Nanobody substitutions against a DUF3052 domain-containing protein from Thermaceae

Target sequence: MLTIYPIDKIPLRYGSRALVLNAPAGYLESLQAAAQGVELPRRPTVSEASCDVVEVFVRSEAELRAALPAALAALKPGGQFWIAYPRRLDNEMHRDTAWNVVFKEGLRVVTVVVLDAEWQAIRFRPIGKGKPRAR

Starting nanobody (the binder): QVQLVESGGGLVQAGGSLRLSCTASGRTSSILEMAWFRQAPGKEREFLATVLWFLDSTYYMDSVKGRFTISRDKGKNTVYLQMDSLKPEDTAVYYCTAGLDGDEDKDYWGQGTQVTVSS

Predicted starting complex, target first:
Amino acid sequence: MLTIYPIDKIPLRYGSRALVLNAPAGYLESLQAAAQGVELPRRPTVSEASCDVVEVFVRSEAELRAALPAALAALKPGGQFWIAYPRRLDNEMHRDTAWNVVFKEGLRVVTVVVLDAEWQAIRFRPIGKGKPRAR
Amino acid sequence: QVQLVESGGGLVQAGGSLRLSCTASGRTSSILEMAWFRQAPGKEREFLATVLWFLDSTYYMDSVKGRFTISRDKGKNTVYLQMDSLKPEDTAVYYCTAGLDGDEDKDYWGQGTQVTVSS
Repeated sequence: MLTIYPIDKIPLRYGSRALVLNAPAGYLESLQAAAQGVELPRRPTVSEASCDVVEVFVRSEAELRAALPAALAALKPGGQFWIAYPRRLDNEMHRDTAWNVVFKEGLRVVTVVVLDAEWQAIRFRPIGKGKPRAR
Repeated sequence: QVQLVESGGGLVQAGGSLRLSCTASGRTSSILEMAWFRQAPGKEREFLATVLWFLDSTYYMDSVKGRFTISRDKGKNTVYLQMDSLKPEDTAVYYCTAGLDGDEDKDYWGQGTQVTVSS
């Protein structure tokens, strides 16, 4: 079965720029069908911090380490960063140290969503410096 | 918003153990994850471990894996850090932090608890 872009869970505004690394087959097409006016850069090395959403599909720690620098470089300040990984418990991303590389970048978990039977995704954001922000 | 209070710090000999607690109050139903950081004098705040609130998944930095264990008690809105095989370099102020659903730009931090490991 094809994985469909979860517009209700990862919404995109008209004119947004989204980078999806290692996307499963049909995923980008489903994104464009669900969200009008979205730009989809093809290269992760377009690294001018211009993307409103960056999403990375990984099945292993090695894939995560390989993709992470370009993904973070592409992300706008305040942009959404998502990592999708397999739900199967025997996958490497369920090991308790699998996410070290993300936490070393100063990121924290914001939310977790189930995408479909195969995939789930974690949204990360930078940890704030020092004091809590006022509301 | 939530308030976080750490406890359980103190003085301990190298090789010893300590258990830290952090209790959340306020809008605790929105908590998605809680984590421990530490800050030694003159150093930047260092991530140690985190636990997801609803999945009970845990993540650790390499430097503490195998010695520190994070756990949580959702009924008490409390996260714990069990610290074993303590070393003098573990001396720091230990901070608890929480991330909440729908509050993506806010970090909630406790006041910290001092841990001192003597040689």

The site combines helical target residues Trp99, Asn100, Phe103 and Lys104, a strand from Arg108 to Val112, nearby Arg123 and Arg125, and loops carrying Asp96 and Ile127. The binder starts out contacting it through its framework and all three CDR loops. Numbering is sequential along each chain, not by an antibody scheme.

All structures and binding effects here are computed, not measured. Each design is built on and compared with the working design, the best so far.

Design 1. Problem: With p.Leu32Ala + p.Glu33Thr in the binder, is the complex predicted to be more or less stable? Solution: Much more stable, and this becomes the working design. In CDR1, Glu33 forms a salt bridge with target Arg108, whereas Thr33 hydrogen-bonds to it and packs against target Val110. Binder residue 32 only grazes Val110, before and after. Smaller side chains may fit this strand better, though neither substitution is tested alone.

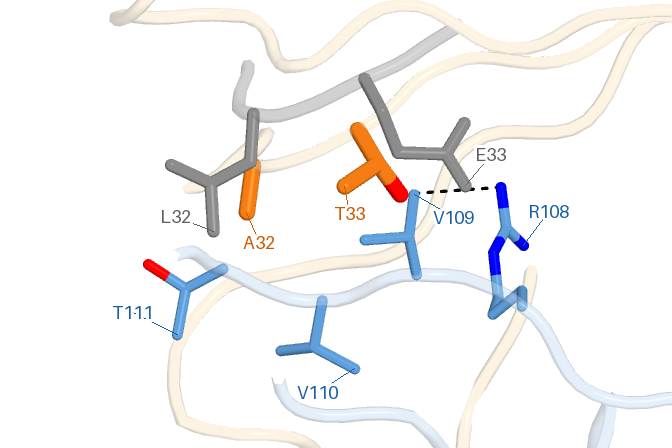
The site of p.Glu33Thr + p.Leu32Ala beside target Arg108 to Thr111, with old side chains gray, new ones orange and target residues blue. Here and below, any dashes link polar atoms that lie close in one sampled model; the text counts only contacts that most of the models share.

Design 2. Problem: Is p.Leu52Val + p.Asp105Thr expected to let the binder engage the target more strongly? Solution: No, far less strongly. In CDR2, Leu52 rests on target Val109 and Thr111, but the shorter valine only brushes Val109 and Val112. Binder residue 105, in CDR3, makes little contact either way. Lost hydrophobic reach is a plausible cause, although a negative charge also disappears.

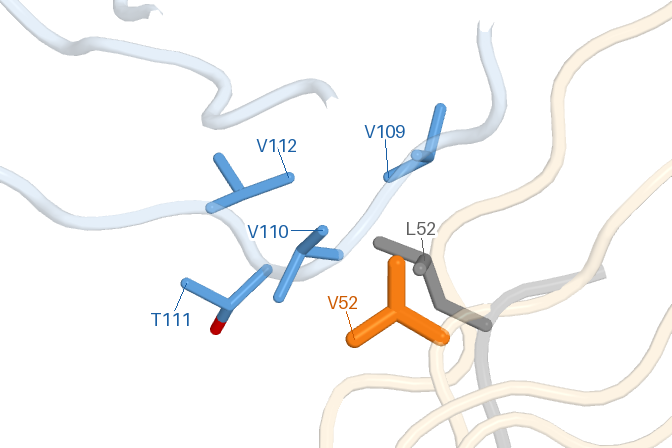
A view of p.Leu52Val with target Val109 to Val112.

Design 3. Problem: With p.Leu52Val + p.Tyr59Leu + p.Asp105Glu, is the binder predicted to become less sticky toward the target? Solution: Yes, much less sticky. No reliable pose emerges, so the new contacts are unknown. Besides shortening Leu52, the variant removes the CDR2 ring of Tyr59, which lies against target Trp99, Phe103, Val109 and Ile122. Shrinking both probably leaves this hydrophobic patch poorly covered.

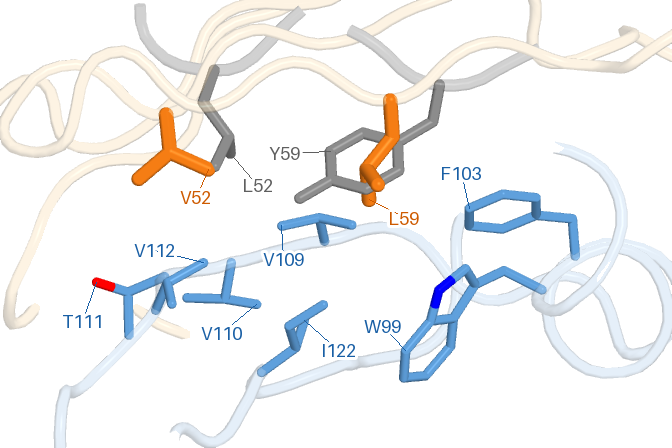
The positions of p.Tyr59Leu + p.Leu52Val near target Trp99, Phe103, Val109 and Ile122.

Design 4. Problem: In what direction, if any, would p.Gly99Ile + p.Glu104Pro move predicted binding? Solution: It stays about level, so the working design stands. In CDR3, Ile99 packs against target Arg108, Val110 and Arg125, where glycine offered almost nothing. Pro104 keeps a backbone hydrogen bond to Arg125 but lacks glutamate's salt bridge to target Arg123. Binder Thr33 also loses its hydrogen bond to Arg108, so gains and losses may cancel.

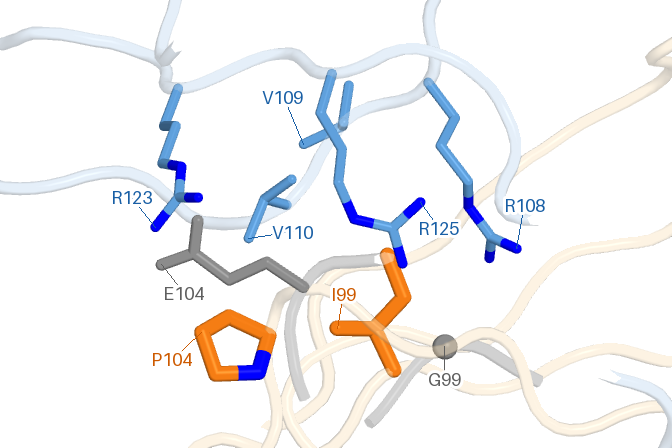
A view of p.Gly99Ile + p.Glu104Pro with target Arg108, Val110, Arg123 and Arg125.

Design 5. Problem: For p.Phe54Met + p.Gly99Ile + p.Glu104Pro, which way does computed binding change? Solution: Neither way appreciably, and nothing is carried forward. The CDR3 contacts repeat those of design 4. Binder residue 54, in CDR2, has no lasting target contact as phenylalanine or methionine, which fits its apparent neutrality here.

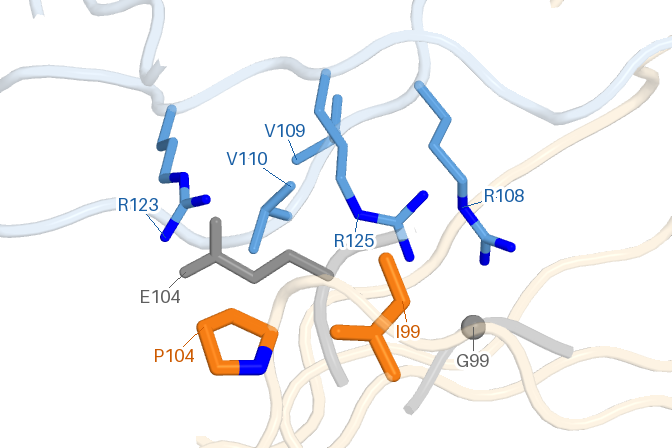
The p.Gly99Ile + p.Glu104Pro part of this variant near target Arg108, Val110, Arg123 and Arg125.

Design 6. Problem: Before p.Thr33Trp + p.Leu52Phe goes on an order sheet, is it expected to hurt binding? Solution: Yes, severely. Binder Thr33 and Leu52 sit directly against the target strand from Arg108 to Thr111, and bulky aromatic rings may not fit there. The variant yields no trustworthy pose in which to check that inference.

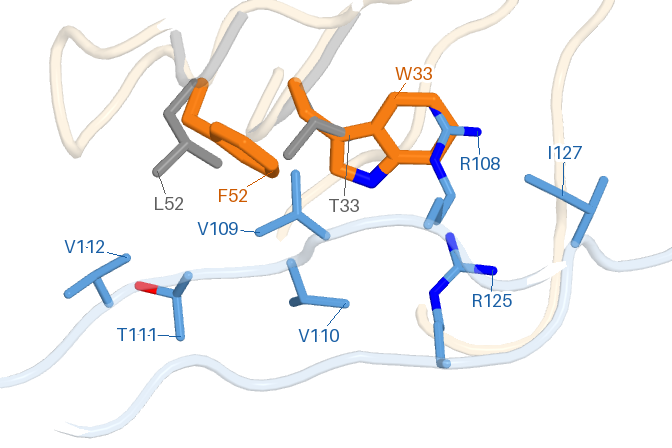
The p.Leu52Phe + p.Thr33Trp variant laid onto the earlier pose, with target Arg108 to Val112.

Design 7. Problem: Would p.Leu52Arg + p.Leu100Asn + p.Asp107Asn make the modelled complex more or less stable? Solution: Far less stable, with no dependable pose. Arg52 brings charge to a hydrophobic contact, while Asn107 removes the CDR3 charge that pairs with target Arg108 and Arg125. Either could be costly. Binder Leu100 has only a marginal contact with Arg125 to lose.

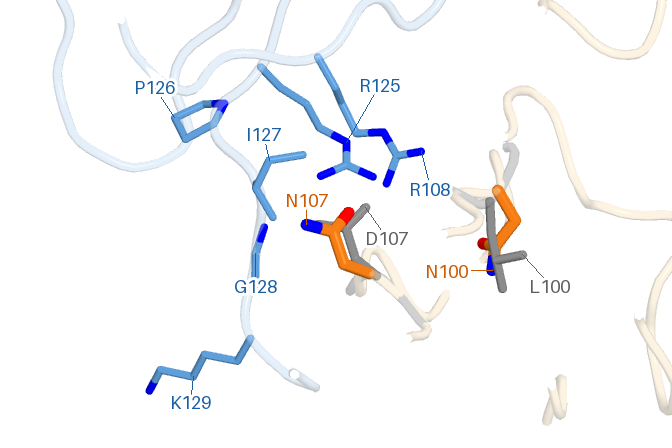
The p.Asp107Asn + p.Leu100Asn changes laid onto the earlier pose, near target Arg108, Arg125 and Ile127.

Design 8. Problem: Does p.Gly99Phe + p.Asp103Tyr let the binder engage more strongly in the prediction? Solution: No, less strongly. Binder Phe99 gains packing against target Val110 and Arg125, but Tyr103 loses aspartate's faint contact with Arg125. Binder Thr33 drops its hydrogen bond to target Arg108, and Leu52 leaves target Val109. Design 4 tolerates those same losses, so ring bulk or the missing charge may matter.

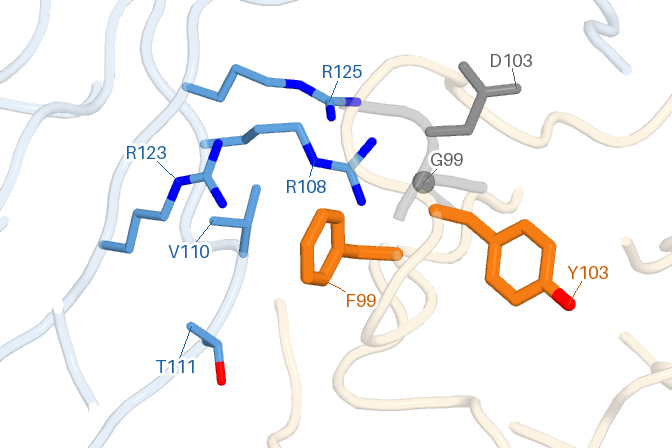
A view of p.Gly99Phe + p.Asp103Tyr with target Arg108, Val110, Arg123 and Arg125.

Design 9. Problem: Is the p.Thr50Phe + p.Leu52Ser + p.Tyr59Val variant expected to be less sticky? Solution: Yes, by a wide margin. The binder moves, and its residue 50 trades target Val109 for Phe103 and Ile127. Ser52 scarcely reaches Val109, and Val59 retains only Phe103 among tyrosine's partners. The added ring apparently cannot make up for the hydrophobic cover lost from CDR2.

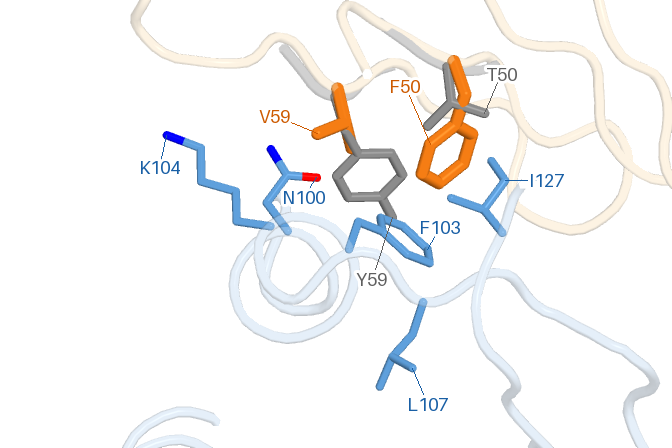
The p.Tyr59Val + p.Thr50Phe changes, with the old binder laid onto the new pose, near target Asn100, Phe103, Lys104 and Ile127.

Design 10. Problem: Where, if anywhere, would p.Asp105Glu + p.Asp107Glu move computed binding? Solution: Sharply downward. Binder Glu105 gains salt bridges to target Arg123 and Arg125. Glu107 still pairs with target Arg108, but loses aspartate's bridge to Arg125 and packing on target Ile127, and binder Thr97 no longer hydrogen-bonds to Arg108. Since charge is unchanged, side-chain length seems to matter here.

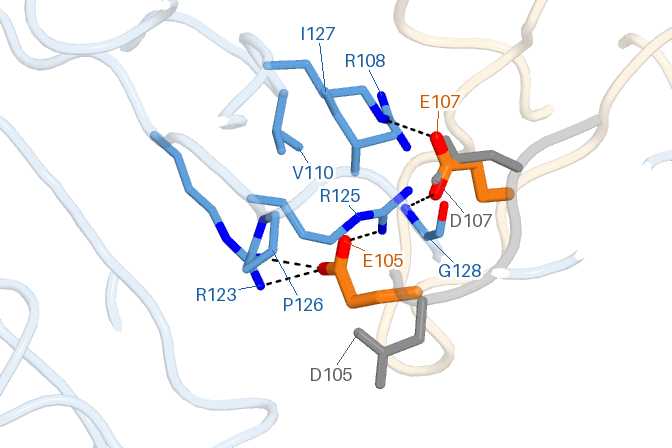
A view of p.Asp107Glu + p.Asp105Glu with target Arg108, Arg123, Arg125 and Ile127.

Design 11. Problem: For p.Ser29Gly + p.Phe54Met, what is the direction of any predicted change? Solution: Upward: binding improves, and this becomes the working design. Neither binder position holds a steady target contact, before or after. Elsewhere, binder Leu52 gains target Val110, the Leu100 backbone bonds to target Arg125, and Thr33 trades its Arg108 hydrogen bond and Val110 contact for packing on Arg108. Glycine may let CDR1 settle differently, but direct contacts do not explain the gain.

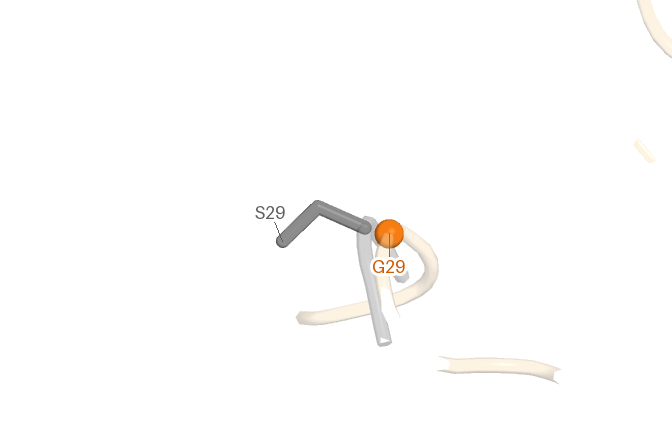
The site of p.Ser29Gly, with no target residue close enough to draw.

Design 12. Problem: Before anyone orders p.Ala32Leu + p.Glu104Pro, is binding predicted to suffer? Solution: Yes, badly. Binder Leu32 merely skims target Val110 and Thr111. Binder Glu104 now lies against target Pro126, and proline exchanges that contact for a backbone bond to target Arg125. Binder Thr33 loses its hold on target Arg108 and the Val109 backbone, and Thr50 leaves target Phe103, suggesting that the cost spreads beyond the substituted positions.

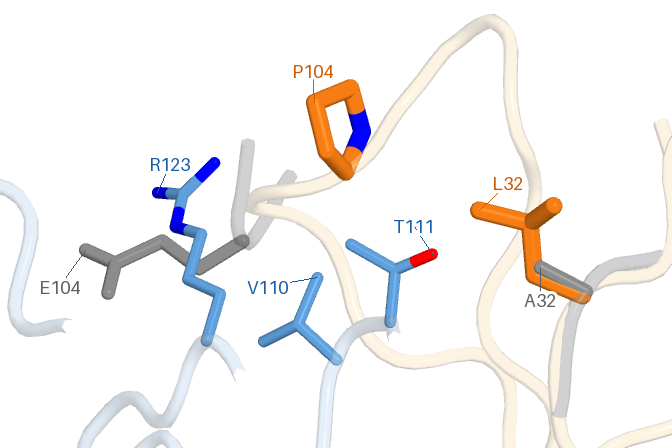
The p.Glu104Pro + p.Ala32Leu changes, with the old binder laid onto the new pose, near target Val110, Thr111 and Arg123.

Design 13. Problem: If p.Ala32Leu + p.Trp53Ile goes in, is the computed complex more or less stable? Solution: Much less stable. Binder Leu32 now packs against target Thr111, while CDR2 residue 53 has no steady partner in either form. The pose shifts, separating binder Phe47 from target Phe103 and Leu52 from target Val110. The new contacts apparently do not repay these losses.

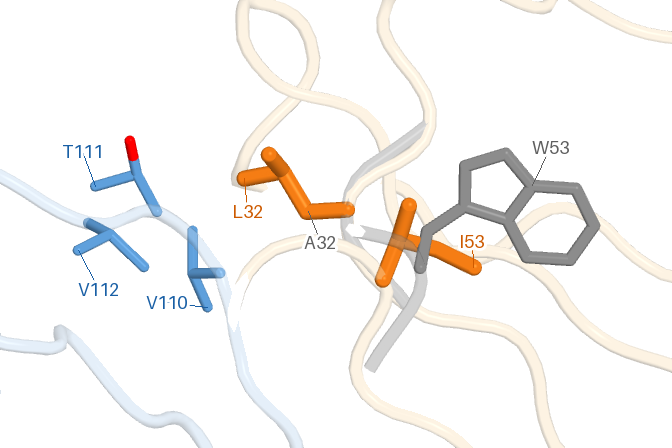
The p.Ala32Leu + p.Trp53Ile changes, with the old binder laid onto the new pose, near target Val110 to Val112.

Design 14. Problem: Will p.Ala32Leu + p.Gly99Ile give stronger predicted engagement? Solution: No, about the same, and the working design stays. Binder Leu32 makes only glancing contact, but Ile99 packs against target Arg108, Val110 and Arg125, and Thr33 settles onto target Val109 and Val110. Set beside designs 12 and 13, this suggests that Ile99 may offset a cost of Leu32.

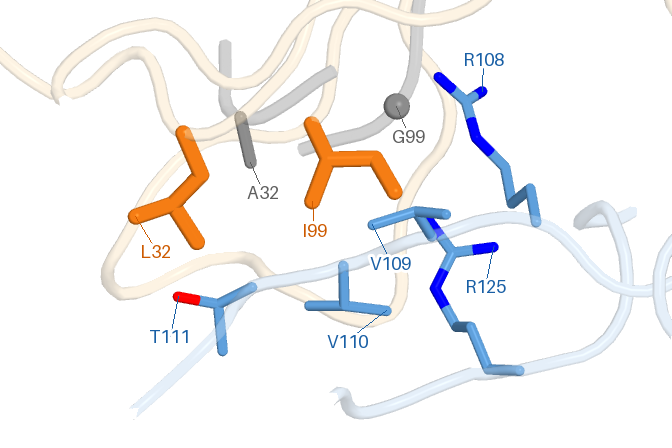
A view of p.Gly99Ile + p.Ala32Leu with target Arg108 to Thr111 and Arg125.

Design 15. Problem: Does p.Gly102Glu + p.Glu104Pro leave the modelled binder less sticky? Solution: Yes, far less. In CDR3, Gly102 makes a backbone hydrogen bond to target Arg125, whereas Glu102 finds no stable partner. Pro104 bonds to Arg125 instead and gives up target Pro126, and the binder shifts. The loop may depend on glycine's flexibility, though proline could share the blame.

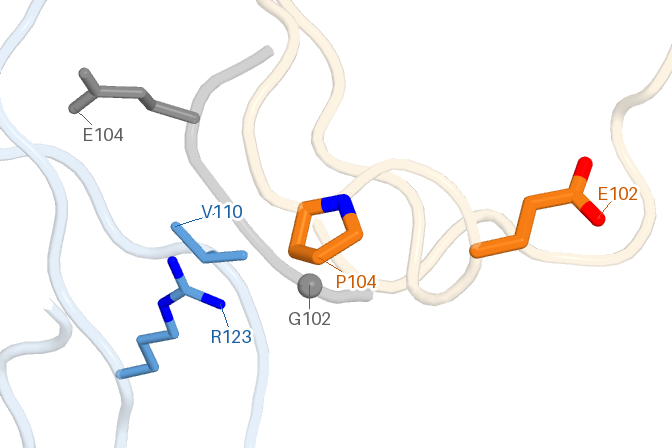
The p.Glu104Pro + p.Gly102Glu changes, with the old binder laid onto the new pose, near target Val110 and Arg123.

Design 16. Problem: Which way, if any, would p.Leu52Ile + p.Gly99Asp + p.Glu104Leu move expected binding? Solution: Steeply downward. Binder Ile52 trades target Val110 for Val112, Asp99 forms salt bridges with target Arg108 and Arg125, and Leu104 leaves target Pro126 to pack on Val110 and bond to Arg125 through its backbone. The pose shifts, and binder Leu55 loses Val112. These reasonable-looking contacts do not explain so large a drop.

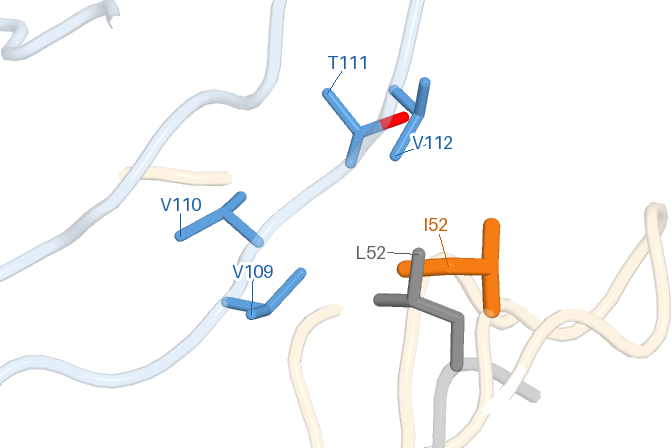
A view of p.Leu52Ile with target Val109 to Val112.

Design 17. Problem: For p.Ala98Tyr + p.Gly102Ser, in which direction does predicted binding go? Solution: Downward, by a lot. In CDR3, Tyr98 hardly reaches target Arg108, just like alanine. Ser102 loses glycine's backbone bond to target Arg125 and only brushes target Arg123. As in design 15, replacing Gly102 may distort the loop, although the tyrosine's bulk could also contribute.

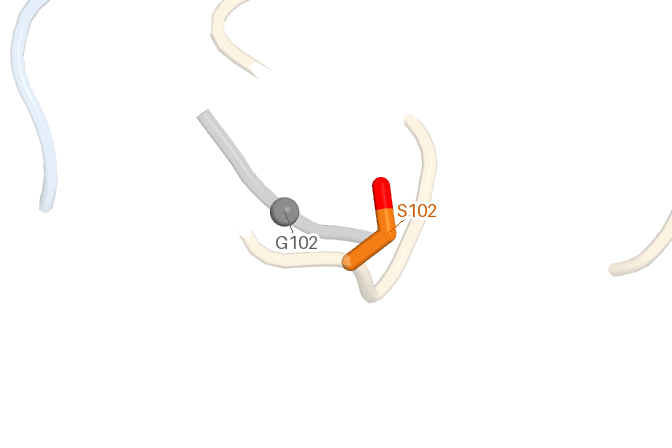
The site of p.Gly102Ser, with no target residue near enough to show.

Design 18. Problem: Before p.Trp53Ile + p.Gly99Ile + p.Glu104Ile is ordered, is it expected to hurt binding? Solution: No, it helps, and this becomes the working design. Binder Ile99 packs against target Arg108 and Val110. Ile104 leaves target Pro126 for Val110 and Thr111, with a backbone bond to target Arg125, while residue 53 still has no steady contact. The pose shifts, bringing binder Thr33 onto target Val109 and Val110, and Leu52 onto target Ile122. The branched hydrophobic side chains plausibly cover the strand together, but no single substitution can be credited.

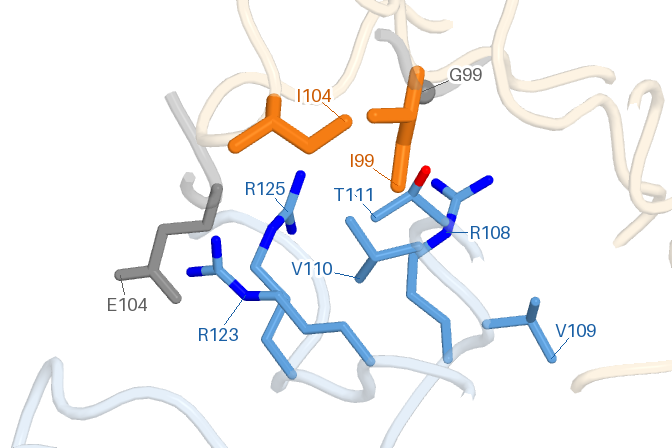
The p.Glu104Ile + p.Gly99Ile changes, with the old binder laid onto the new pose, near target Arg108 to Thr111, Arg123 and Arg125.

Design 18 is the best overall, with a confidently modelled interface and far better predicted binding than the start. It carries p.Ser29Gly + p.Leu32Ala + p.Glu33Thr + p.Trp53Ile + p.Phe54Met + p.Gly99Ile + p.Glu104Ile.

Final nanobody: QVQLVESGGGLVQAGGSLRLSCTASGRTGSIATMAWFRQAPGKEREFLATVLIMLDSTYYMDSVKGRFTISRDKGKNTVYLQMDSLKPEDTAVYYCTAILDGDIDKDYWGQGTQVTVSS

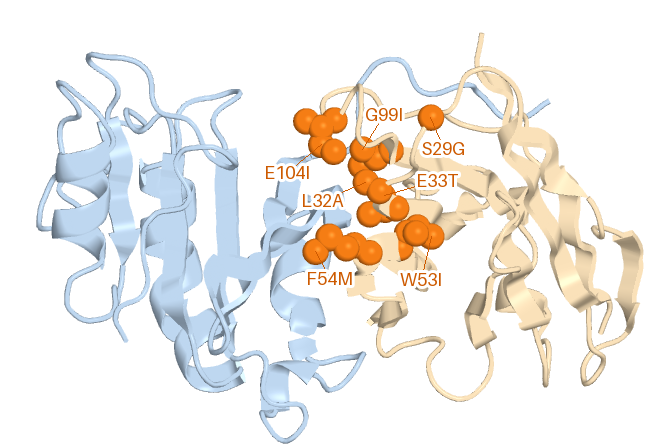
The whole final complex, with the target pale blue, the binder pale orange and side chains that differ from the start as orange spheres.

What does this target want? The predictions favor close nonpolar cover of its Val109 to Val112 stretch, supplied by binder Thr33, Leu52, Ile99 and Ile104, with Met54 and Leu55 at the Val112 end. They favor aromatic Tyr59 against target Trp99, Phe103 and Ile122, and a short acidic side chain at binder 107 between target Arg108 and Arg125. Framework contacts are retained but untested: binder Phe47 meets target Phe103, Phe37 and Trp109 meet target Ile127, and Asp62 and Lys65 pair with target Lys104 and Asp96, respectively.

The predictions also favor keeping binder residue 32 small and residues 29 and 102 as glycine. They argue against replacing binder Leu52, Tyr59, Gly102 or Asp107, against large rings at 33, 50, 98 or 99, and against assuming that extra salt bridges help. Because every design combines substitutions, these preferences are inferences from combinations.